# Fitting a minibinder to an HK97 gp10 family phage protein

The binder covers a largely nonpolar surface of the target, an HK97 gp10 family phage protein, formed by several helices and the exposed edge of a β-strand. The 63-residue minibinder lays two helices against the target's helices and pairs a short strand with that edge.

Target sequence: MPRVTWNGEALAARILSSVVDGAEEWARADAMPLAVENCPIDQGALRGSQTVKREDNSVIMGFGGQAAPYALIVHEDQTVYHPVGKAKFLEDSFNEKLPDLPEKIVNRIKGSL

Starting binder: SKREKLISELLELVREELENFGIRPRIFPPDEDEDDDDEKDEKDKNKKLREKILAIIKKVLAQ

Structure prediction before any mutation:
Amino acid sequence: MPRVTWNGEALAARILSSVVDGAEEWARADAMPLAVENCPIDQGALRGSQTVKREDNSVIMGFGGQAAPYALIVHEDQTVYHPVGKAKFLEDSFNEKLPDLPEKIVNRIKGSL
Amino acid sequence: SKREKLISELLELVREELENFGIRPRIFPPDEDEDDDDEKDEKDKNKKLREKILAIIKKVLAQ
Repeated sequence: MPRVTWNGEALAARILSSVVDGAEEWARADAMPLAVENCPIDQGALRGSQTVKREDNSVIMGFGGQAAPYALIVHEDQTVYHPVGKAKFLEDSFNEKLPDLPEKIVNRIKGSL
Repeated sequence: SKREKLISELLELVREELENFGIRPRIFPPDEDEDDDDEKDEKDKNKKLREKILAIIKKVLAQ
């Protein structure tokens, strides 16, 4: 007979940690790889500026910074031809993978129960 | 079972809160000083999300 030991605050904290872990895993394994594939290669440092980082219960994924200060221009300028990649590479890739996120999170929660 | 109900309720919470999660795409600026991060807002989101999880646990497991 399965028995759930009541400690709601500890369980809630563990589930929250699993949500954030699942989101980070999704970003690193699903969303960022597609974003890198769509990231133009004619600016060599841009792909290398890929970052997935965790701040508290936030996960941030992106490109740019000091290594690729032009990243915003490349992302937003849809008038430039890219032989590989495209403008909006981060935004489009994030949105394309976003529907997979809930199941990835729930699978992580299942493993932590 | 209560485990199955908990997982089902948590799935619905995750789907409902997907846009309110702290997962964000960002183009990082070349200059990161000025440091105007909204850490208060992130702590408030964490508190709200934890409270919603706790409410689901209480609802499902205290029946």

All structures and binding effects here are computed, not measured. Each candidate is made from, and compared with, the best design so far, called the parent sequence.

## 1. Position 14

Change: V to L at position 14. Predicted effect on the binder's hold on the target: tighter. Both residues sit in the first helix against target P102 and I105, but the longer leucine probably fills this nonpolar space better. Although binder F21 loses contact with target V19, the candidate becomes the parent sequence.

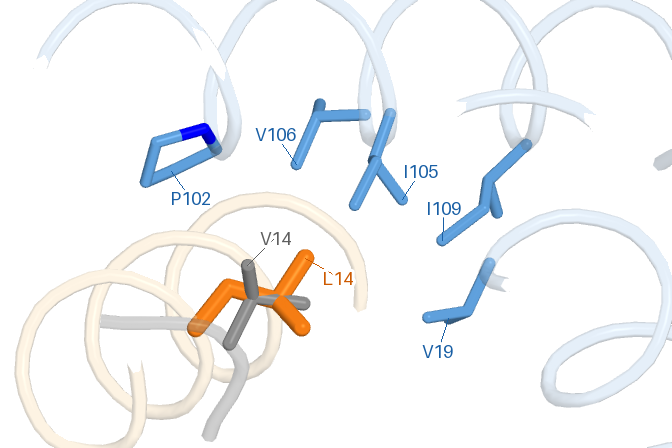
V to L at position 14 near target V19, P102 and I105, with the old side chain gray, the new one orange and target residues blue. The close-ups each come from a single predicted structure, whose polar contacts are dashed; a bond that most other predictions lack is treated as absent in the text.

## 2. Position 28

With F to I at position 28 in place, predicted binding stays level. The smaller strand residue gives up target K53 and I60 and adds G65, while keeping its backbone hydrogen bonds to target F63 and G65. The ring appears dispensable, but the parent sequence stands.

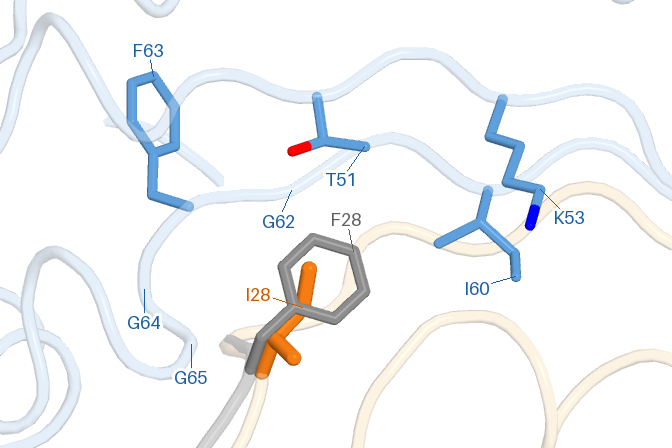
F to I at position 28, with target T51, K53, I60 and G62 through G65.

## 3. Position 3

Introduced into the binder, R to L at position 3 gives a predicted affinity that is conserved. Arginine, at the start of the first helix, hydrogen-bonds to the backbone of target K110, whereas leucine only grazes target L113. That peripheral bond seems to contribute little. The replacement is not kept.

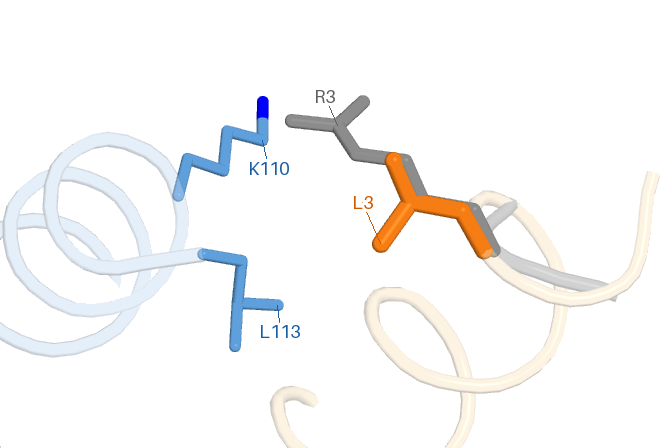
R to L at position 3, beside target K110 and L113.

## 4. Position 26

Next is R to S at position 26, and the result is predicted to bind as tightly as the parent sequence. Serine loses arginine's contact with target I60 but keeps the backbone hydrogen bonds to target M61 and F63, which probably matter more. The parent sequence is unchanged.

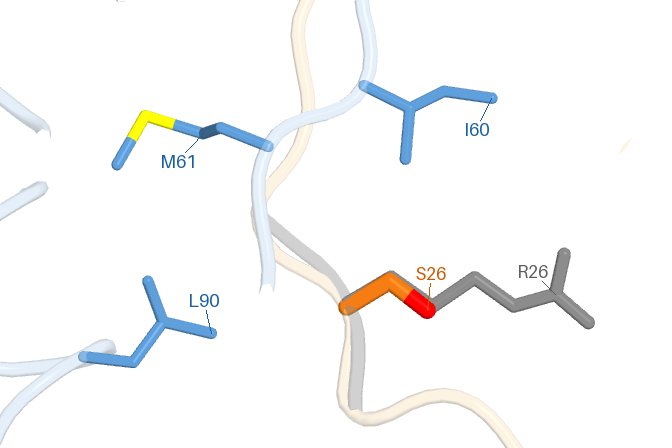
R to S at position 26, near target I60 and M61.

## 5. Position 22

Change: G to N at position 22. Predicted effect on the binder's hold: neither tighter nor looser. This loop residue keeps its backbone bond to target V59 and adds hydrogen bonds to target S58 and the backbone of target N57. Such bonds may merely replace bonds to water. Glycine stays.

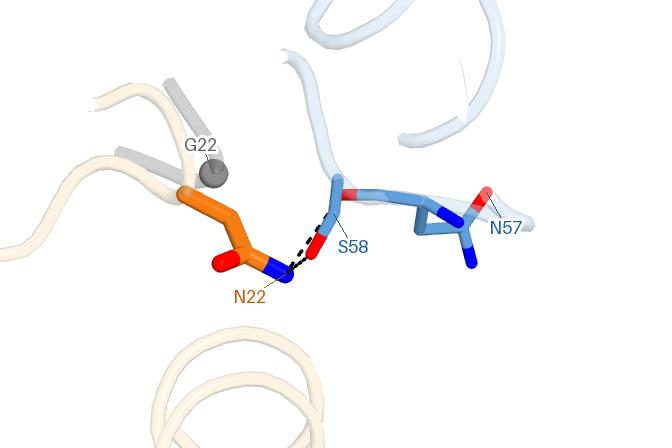
G to N at position 22, beside target N57 and S58.

## 6. Positions 34 and 57

With E to Y at position 34 and I to N at position 57 in place, predicted binding falls sharply. No reliable bound structure emerges, so only the old contacts can guide us. In the parent sequence, binder loop residue E34 forms a salt bridge with target K53, though near the like charge of target E55. Binder I57, in the second helix, rests on target L11, A12 and I15, a greasy patch unlikely to suit asparagine. Either replacement could be responsible, and both are dropped.

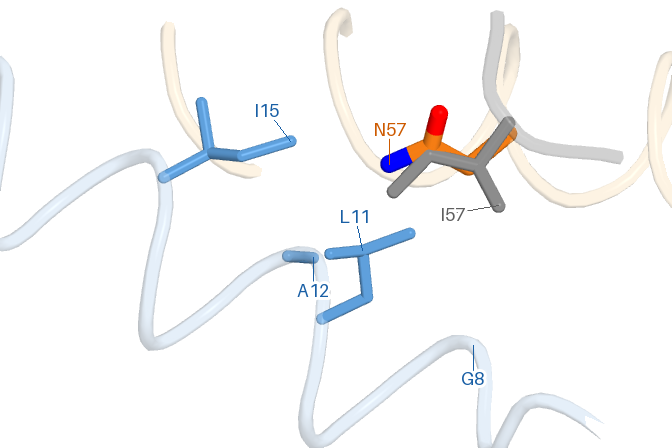
I to N at position 57, overlaid on the parent sequence's pose, with target L11, A12 and I15.

## 7. Positions 46 and 57

Introduced together, N to Y at position 46 and I to F at position 57 give a predicted affinity that is compromised. Tyrosine trades a hydrogen bond to the backbone of target N57 for packing against that residue and target L16. Phenylalanine keeps target L11 but leaves A12 and I15 for W6 and G8. The binder's first helix also loses contact with target P102 and I109. Added bulk may disturb how the helices sit, though neither replacement is isolated. Neither is kept.

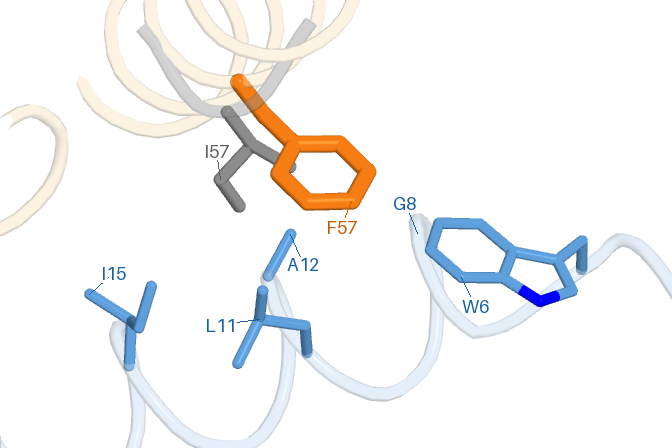
I to F at position 57, among target W6, G8, L11, A12 and I15.

## 8. Positions 27 and 28

This candidate combines I to F at position 27 with F to P at position 28, and is predicted to be a far looser binder than the parent sequence. Its placement on the target is uncertain. Originally, binder I27 nestles among target A71, L72, H75 and L90, while the backbone of binder F28 pairs with target F63 and G65. Proline has no amide hydrogen to donate, so it plausibly breaks that pairing. The pair is discarded.

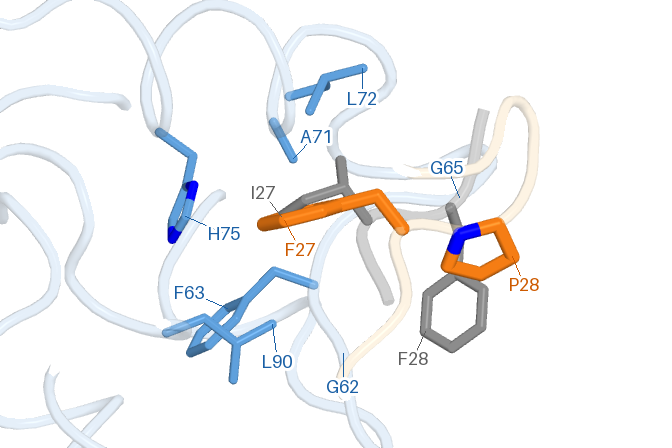
I to F at position 27 and F to P at position 28, with target F63, G65, L72, H75 and L90.

## 9. Position 61

Change: L to Y at position 61. Predicted effect on the binder's hold: tighter. Both side chains, at the end of the second helix, only brush target W6, so the local contacts do not explain the gain. Elsewhere, binder F28, L49 and R50 pick up target G64, L16 and A13 respectively, perhaps through a small shift. This is the new parent sequence.

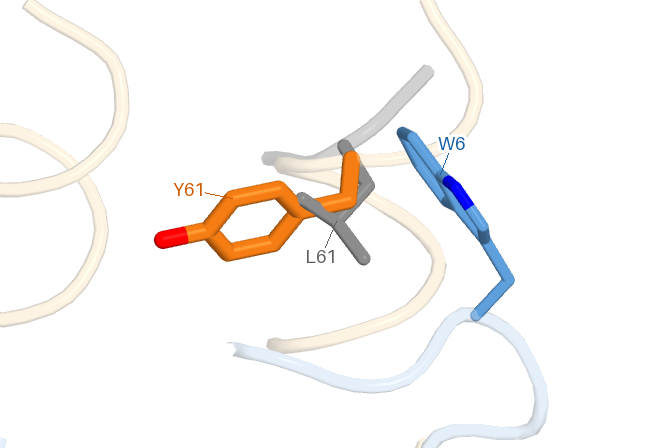
L to Y at position 61, beside target W6.

## 10. Position 14

With L to V at position 14 in place, predicted binding falls. Leucine here reaches target V19 as well as P102 and I105, while valine meets only the last two. The salt bridge from binder R15 to target E103 also disappears. This reversal of the first candidate supports the value of leucine's reach, and leucine stays.

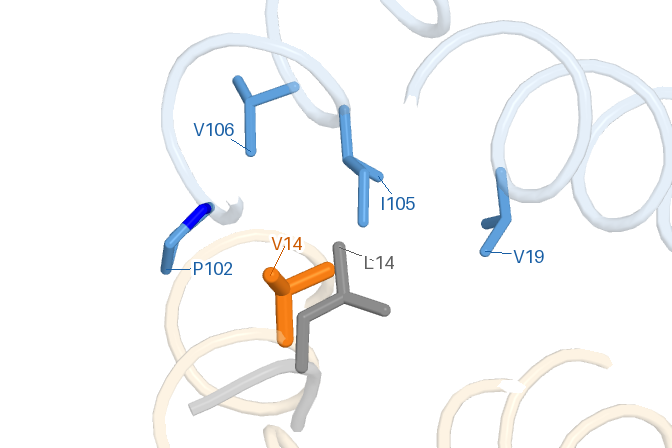
L to V at position 14, near target V19, P102 and I105.

## 11. Position 43

Introduced into the binder, K to A at position 43 leaves predicted affinity conserved. Lysine, in the second helix, makes only glancing contact with target D56, and alanine makes no lasting contact. Nearby opposite charges need not form a useful pair. The parent sequence stands.

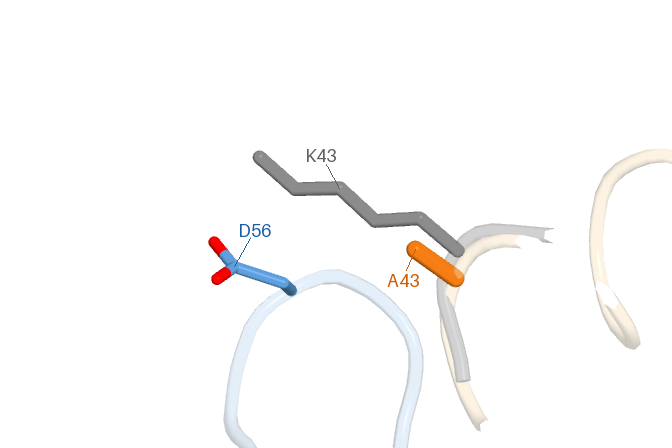
K to A at position 43, near target D56.

## 12. Positions 25 and 27

Here we evaluate P to L at position 25 with I to F at position 27, and the result is predicted to bind as tightly as the parent sequence. Both strand residues keep their partners, with leucine adding target M61 and phenylalanine adding target F63. However, binder I23 loses target V59, and binder F28 loses target T51 and I60, so gains and losses may cancel. The pair is not kept, but its tolerance of phenylalanine points further toward proline as the trouble in candidate 8.

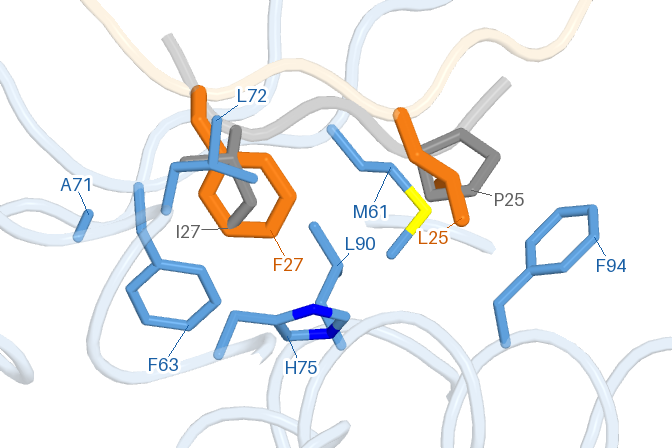
P to L at position 25 and I to F at position 27, with target M61, F63, L72, L90 and F94.

## 13. Positions 14 and 50

Change: L to K at position 14 and R to M at position 50. Predicted effect on the binder's hold: much looser. Lysine keeps none of leucine's contacts with target V19, P102 and I105. Methionine, in the second helix, retains target L16 but loses A13. A charge in the nonpolar site at position 14 is the likelier cause, although the two are not tested apart. Both are dropped.

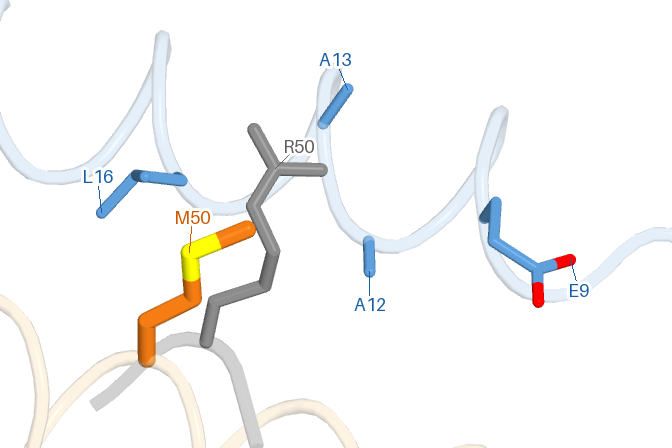
R to M at position 50, near target E9, A13 and L16.

## 14. Position 26

With R to H at position 26 in place, predicted binding stays level. Like serine, histidine loses target I60 and preserves the backbone bonds to target M61 and F63, again suggesting that the main chain does the work. Arginine remains.

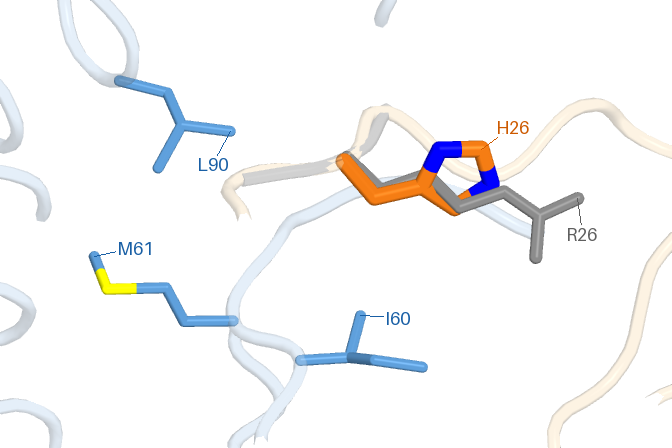
R to H at position 26, near target I60 and M61.

## 15. Positions 42 and 46

Introduced together, E to F at position 42 and N to P at position 46 give a predicted affinity that is greatly improved. Both lie in the second helix. Glutamate touches target S58, while phenylalanine also covers target I60, plausibly shielding its nonpolar surface. Proline stays against target N57 without asparagine's hydrogen bond. Further along, binder R50 gains a salt bridge with target E9, and binder I57 reaches target W6. The credit cannot be divided, and both replacements enter the parent sequence.

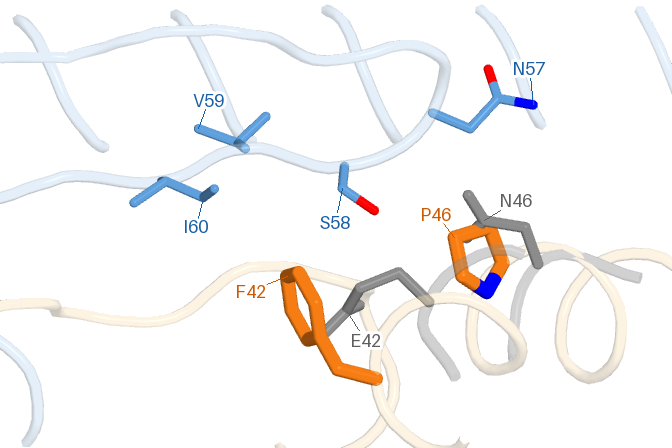
E to F at position 42 and N to P at position 46, along target N57, S58, V59 and I60.

## 16. Positions 18 and 25

This candidate pairs L to V at position 18 with P to L at position 25, and is predicted to bind more loosely than the parent sequence. Valine, in the loop after the first helix, keeps target L98 but loses P102. The new leucine again adds target M61, while the binder's strand loses contacts with target T51, V59 and L90. Since leucine at position 25 is tolerated in candidate 12, the shorter valine is suspect, but the backgrounds differ. Neither is kept.

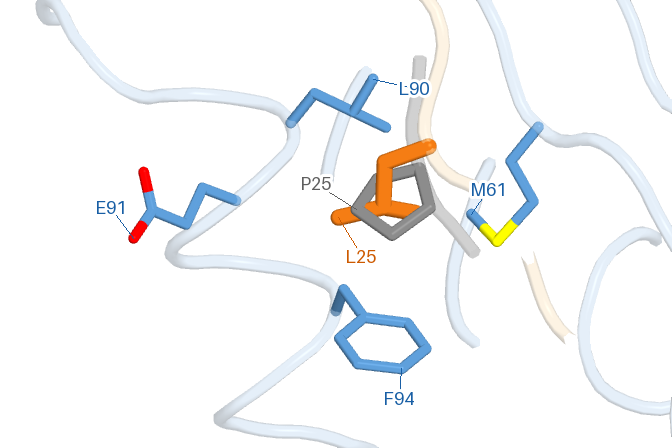
P to L at position 25, among target M61, L90 and F94.

## The resulting design

Candidate 15 is the best overall, with a confidently modelled interface and far stronger predicted binding than the start. It carries V to L at position 14, E to F at 42, N to P at 46 and L to Y at 61.

Final binder: SKREKLISELLELLREELENFGIRPRIFPPDEDEDDDDEKDFKDKPKKLREKILAIIKKVYAQ

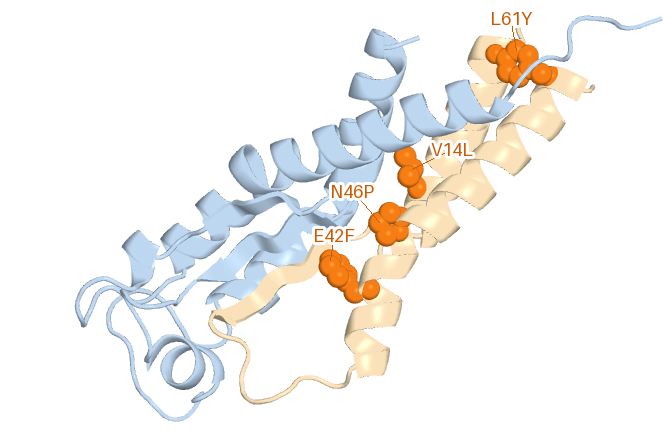
The final complex, with the target pale blue, the binder pale orange and side chains that differ from the start as orange spheres.

## What this target wants

The predictions favor nonpolar side chains of fitting size on both binder helices. Position 14 prefers leucine to valine against target P102 and I105, flanked by binder L10, L11, L18 and F21. On the second helix, binder I53, L54 and I57 cover the patch around target A12. Phenylalanine at 42 with proline at 46 is favored as a pair, and tyrosine is favored at 61 for less clear reasons.

Between the helices, the modelled interface relies on backbone pairing from binder positions 22, 24, 26 and 28, with nonpolar residues at 23, 25 and 27 tucked against the target. The replacements tried singly at 3, 22, 26, 28 and 43 make little predicted difference.

The predictions argue against a charge at 14, a polar or bulky residue at 57, a shorter side chain at 18 and proline at 28, though each warning comes from a paired replacement. Overall, they favor intact strand pairing and snug nonpolar packing over simply adding contacts.